Biochemist: Our target is a PadR-family transcription regulator from Bacillota, and the binder is a 63-residue helical miniprotein.

Target: MAREKFQTLTEQMFYILLCLQSECYGMDIMEKVRTMTNERVSVGPGTLYNLLESFVKAGMICETKVEGRRRNYLITDTGMQALETEYQRLTALTADYRQYVVSKGGHSDENNKTQI

Starting binder: SPRIERRARGLVERVRRAAENAESGRRLLSRIESRAKGRGDEEMLRVVRRAMEIFEEIVAAEQ

Where is the site?

Structural biologist: On the target's strands and the neighbouring loops and helices. All structures and binding effects here are computed, not measured, and may be mistaken.

Biochemist: Call the best design so far the template. Binder Asp41, in a loop, forms a salt bridge with target Lys65. Does D41S leave binding intact?

Structural biologist: No, it severely impairs predicted binding. Ser41 has no lasting contact, probably because a short, neutral side chain cannot replace the charge pair.

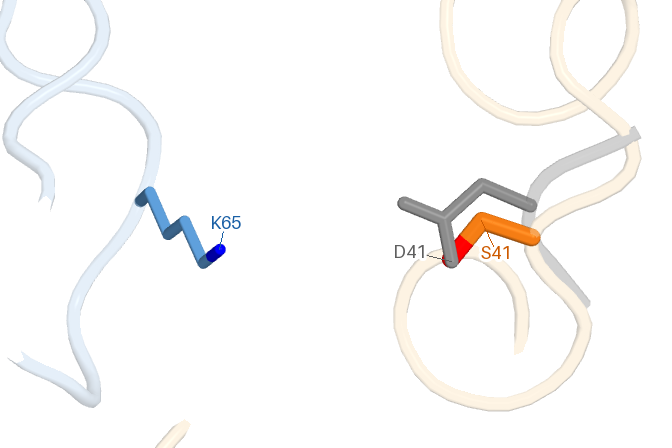
D41S beside target Lys65, with the old side chain gray, the new one orange and target residues blue. These views use one predicted model apiece and draw its polar contacts as dashes; only those that persist from model to model count as bonds in the text.

Biochemist: Binder Arg7, on helix 1, lies near target Lys65. How would you characterise R7E?

Structural biologist: Favourable: predicted binding improves, and this becomes the template. Glu7 finds no steady partner, so the gain may come from removing repulsion between positive charges.

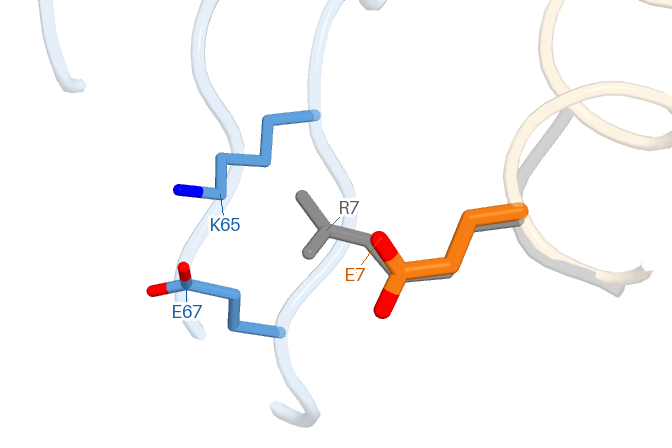
R7E near target Lys65 and Glu67.

Biochemist: Binder Arg39, on helix 2, forms a salt bridge with target Glu23. Is R39F stronger, weaker or no different?

Structural biologist: Weaker, by prediction. Phe39 makes no stable contact. Other contacts shift too, but losing the bridge is the likely cost.

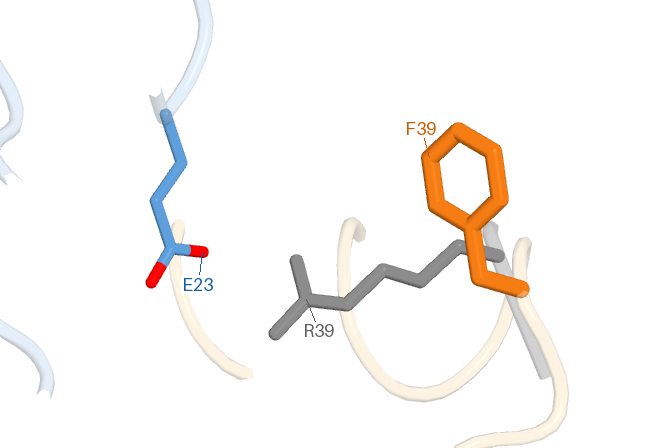
R39F beside target Glu23.

Biochemist: Binder Ile32, on helix 2, rests against target Thr64. Is I32Q a gain or a loss?

Structural biologist: Seemingly a large loss, with no reliable complex predicted. Polar glutamine probably suits this packed position poorly.

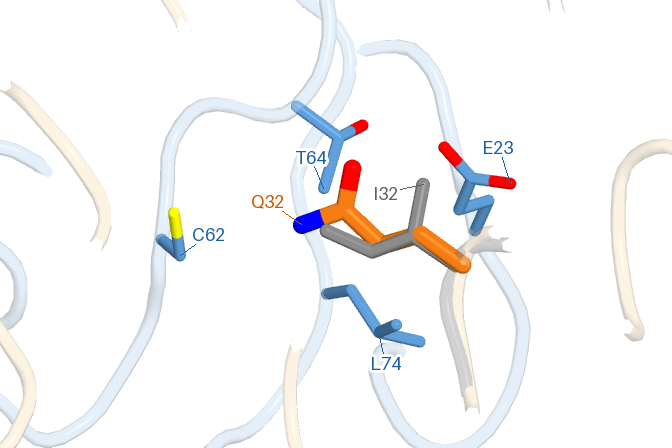
I32Q laid onto the template's pose, near target Glu23, Cys62, Thr64 and Leu74.

Biochemist: Binder Met44, on helix 3, also touches target Thr64. Would M44D beat the template?

Structural biologist: Probably not; they are predicted to be about even. Asp44 lies against target Lys65 and forms a salt bridge with it, perhaps just offsetting the lost packing.

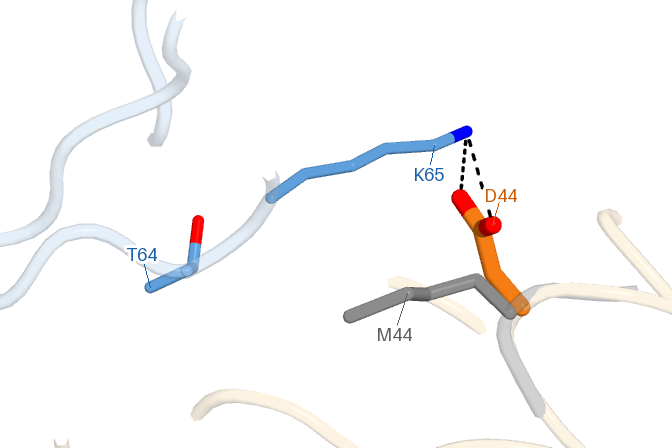
M44D beside target Thr64 and Lys65.

Biochemist: On binder helix 2, Arg27 pairs with target Asp77, and Leu28 covers target Cys62 and Thr76. Does R27Q with L28V raise, lower or preserve binding?

Structural biologist: It sharply lowers predicted binding, leaving no convincing arrangement. Losing a charge while shortening a hydrophobic side chain may be too much, though neither change can be blamed alone.

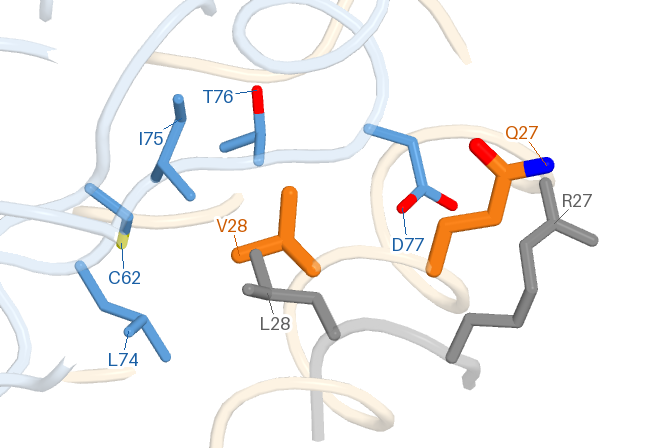
R27Q and L28V near target Cys62, Leu74, Thr76 and Asp77.

Biochemist: Binder Arg14, on helix 1, hydrogen-bonds to the target's Glu63 backbone and lies against Glu63 and Val66. Does R14H leave binding intact?

Structural biologist: No, predicted binding suffers greatly. Yet His14 keeps those contacts and adds a hydrogen bond to Glu63. Target Glu67 gains a salt bridge with binder Arg6 but also sits near the like-charged binder Glu7. These contacts don't readily explain so large a drop.

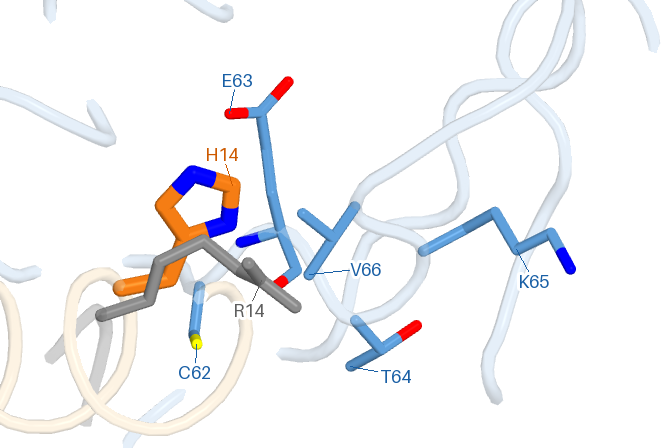
R14H beside target Glu63, Thr64 and Val66.

Biochemist: And the effect of R14Y, replacing that same arginine at target Glu63?

Structural biologist: Strongly unfavourable in the prediction, and the binder cannot be placed with confidence. A ring may be a poor substitute for arginine's flexible reach and charge.

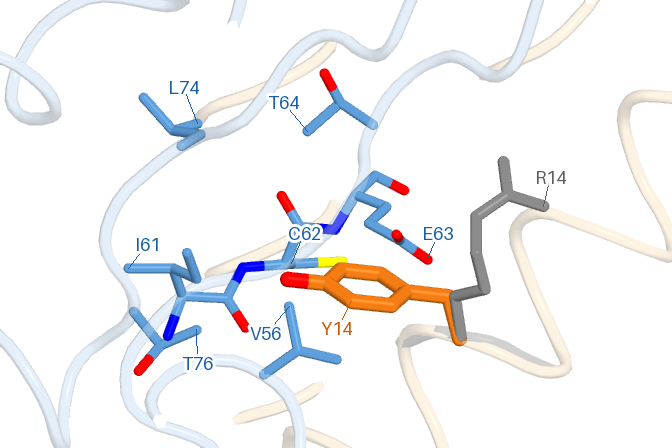
R14Y laid onto the template's pose, near target Cys62, Glu63 and Thr64.

Biochemist: Binder Met44 still rests on target Thr64. Where does M44Q fall: stronger, weaker or unchanged?

Structural biologist: Stronger, as modelled, and it becomes the template. Gln44 hydrogen-bonds to the target's Thr64 backbone and leans on Lys65. Its amide plausibly satisfies an exposed backbone group on that strand.

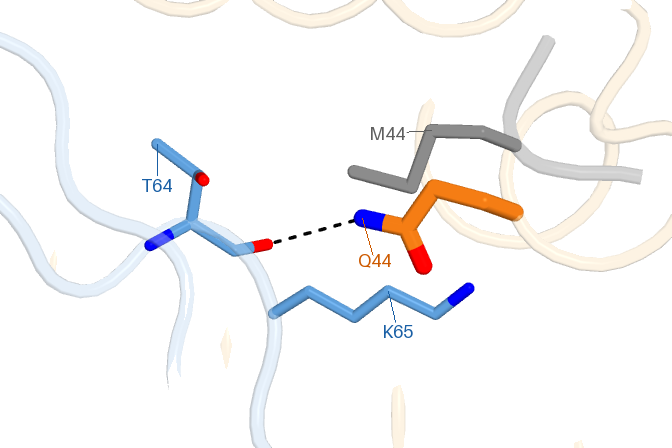
M44Q beside target Thr64 and Lys65.

Biochemist: Binder Glu7 has no steady partner, while Arg35, on helix 2, hydrogen-bonds to the target's Gln21 backbone and touches Glu23 and Leu74. Is E7R with R35A a gain or a loss?

Structural biologist: A predicted gain, so both enter the template. Ala35 touches target Glu23, binder Arg31 picks up the Gln21 backbone, and Arg7 is again near target Lys65. Since removing Arg7 helps in the earlier design, trimming Arg35 is the likelier cause, perhaps by relieving crowding, but no design isolates it.

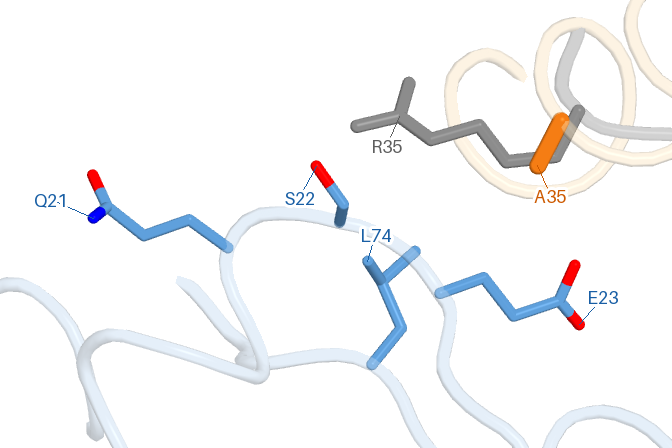
R35A near target Gln21, Glu23 and Leu74.

Biochemist: Binder Arg31, on helix 2, now hydrogen-bonds to the target's Gln21 and Ile75 backbones and lies across Leu74. Would R31W beat the template?

Structural biologist: Probably not; it is predicted to fall far short, without a dependable binding mode. The bulky indole may not fit.

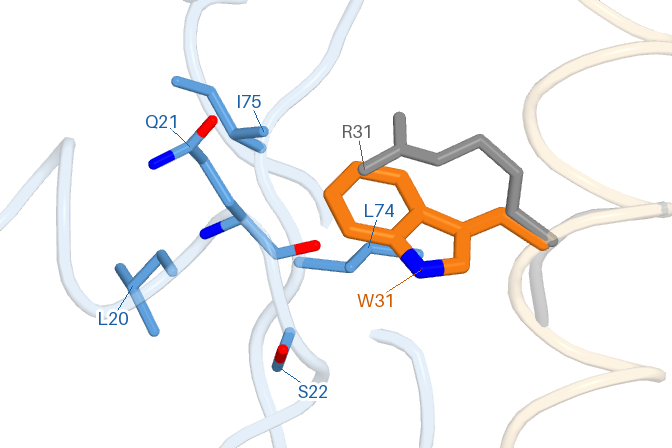
R31W laid onto the template's pose, near target Gln21, Leu74 and Ile75.

Biochemist: Does R31K, replacing the same backbone-bonding arginine, raise, lower or preserve binding?

Structural biologist: It roughly preserves predicted binding. Lys31 loses the hydrogen bonds and only grazes target Leu74, so a flexible, positive side chain may matter more than those bonds. The template keeps arginine.

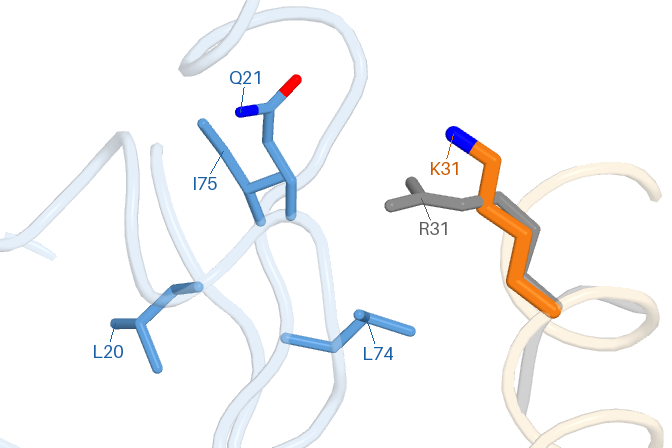
R31K near target Gln21, Leu74 and Ile75.

Biochemist: Binder Glu20, in a loop, hydrogen-bonds to target Thr78, and Ile32 sits on target Thr64. Does E20R with I32L leave binding intact?

Structural biologist: No, predicted binding is impaired. Arg20 rests on target Asp77, Leu32 touches target Glu23, Thr64 and Leu74, and binder Ala35 loses Glu23. The missing Thr78 bond or the altered packing could be responsible.

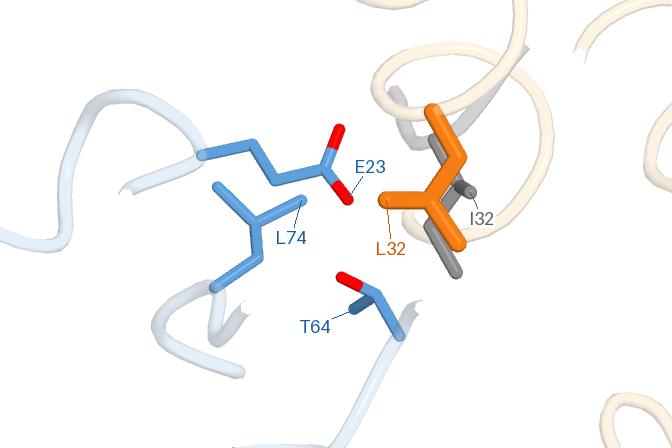
I32L among target Glu23, Thr64 and Leu74.

Biochemist: Binder Arg27 has its salt bridge to target Asp77. How would you characterise R27K?

Structural biologist: Neutral: predicted binding is essentially unaltered, and the template stays. Lys27 holds no steady contact, suggesting this bridge is dispensable.

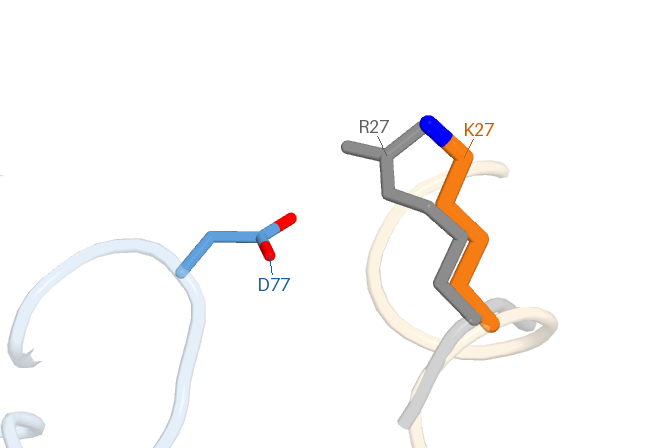
R27K beside target Asp77.

Biochemist: Binder Ala18, on helix 1, just brushes target Gly59, Cys62, Thr76 and Thr78, while Gln44 meets the target's Thr64 backbone and Lys65. Is A18V with Q44F stronger, weaker or no different?

Structural biologist: No appreciable difference is predicted, so neither is kept. Val18 settles against Gly59, Cys62 and Thr76. Phe44 still touches Lys65 but loses the Thr64 backbone bond. Binder Arg14 now bonds there and packs against target Glu63 and Val66, and binder Arg7 is no longer near Lys65. Gains and losses may cancel.

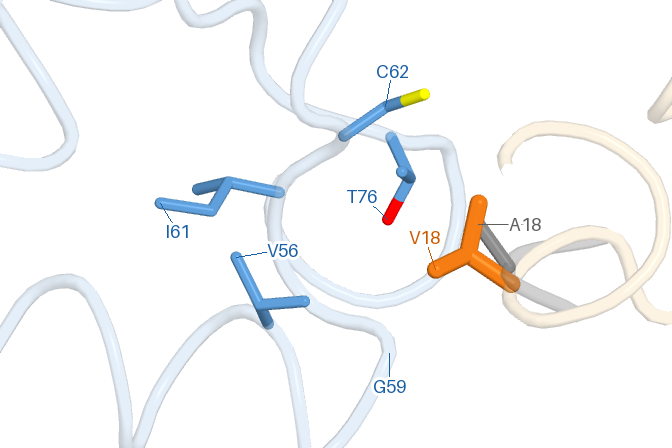
A18V near target Gly59, Cys62 and Thr76.

Biochemist: Binder Arg14 bonds to the target's Glu63 backbone, and Glu20 to target Thr78. Is R14M with E20H a gain or a loss?

Structural biologist: A large predicted loss. His20 keeps the Thr78 bond, whereas Met14 scarcely reaches target Cys62 and Glu63. That points to losing Arg14, in line with its other replacements, although this pair is not separated.

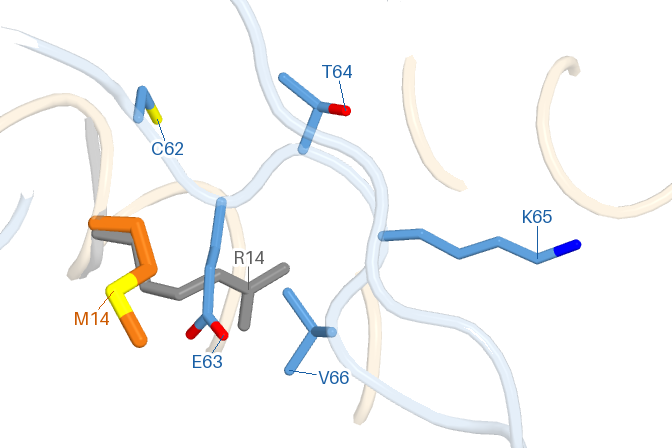
R14M near target Cys62, Glu63 and Val66.

Biochemist: Binder Ala18 still only skims the patch around target Cys62. Does A18M raise, lower or preserve binding?

Structural biologist: It lowers predicted binding, even though Met18 packs against target Val56, Gly59, Cys62 and Thr76. The contacts don't explain this; methionine may be too large.

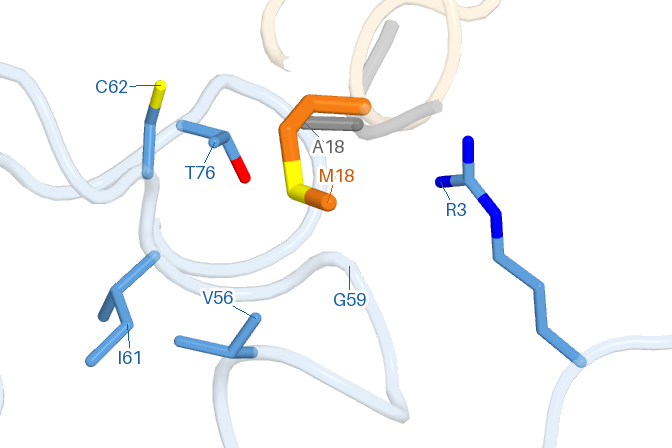
A18M near target Val56, Gly59, Cys62 and Thr76.

Biochemist: Which design is best overall?

Structural biologist: The one carrying R35A and M44Q, with position 7 back to arginine. Its modelled interface is confident, and it is predicted to bind far better than the start.

Final binder: SPRIERRARGLVERVRRAAENAESGRRLLSRIESAAKGRGDEEQLRVVRRAMEIFEEIVAAEQ

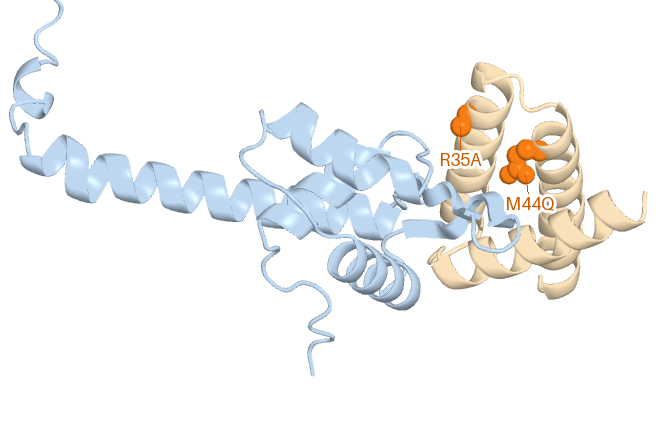
The final complex, with the target pale blue, the binder pale orange and side chains that differ from the start as orange spheres.

Biochemist: What does this target want from a binder?

Structural biologist: The predictions favour binder Arg14 at the target's Glu63 backbone, Asp41 paired with target Lys65, and Arg39 paired with target Glu23. They favour hydrophobic packing in between, with Ile32 on target Thr64 and probably Leu28 on target Cys62 and Leu74, plus Gln44 reaching the Thr64 backbone.

Binder positions 27 and 31 accept either arginine or lysine, and small side chains appear to suit 18 and, less certainly, 35. Positive charge at 7 seems a liability, though a tolerable one. Avoid replacing Arg14, removing the charges at 39 and 41, or putting glutamine at 32, tryptophan at 31 or methionine at 18. Extra contacts alone do not ensure better predicted binding.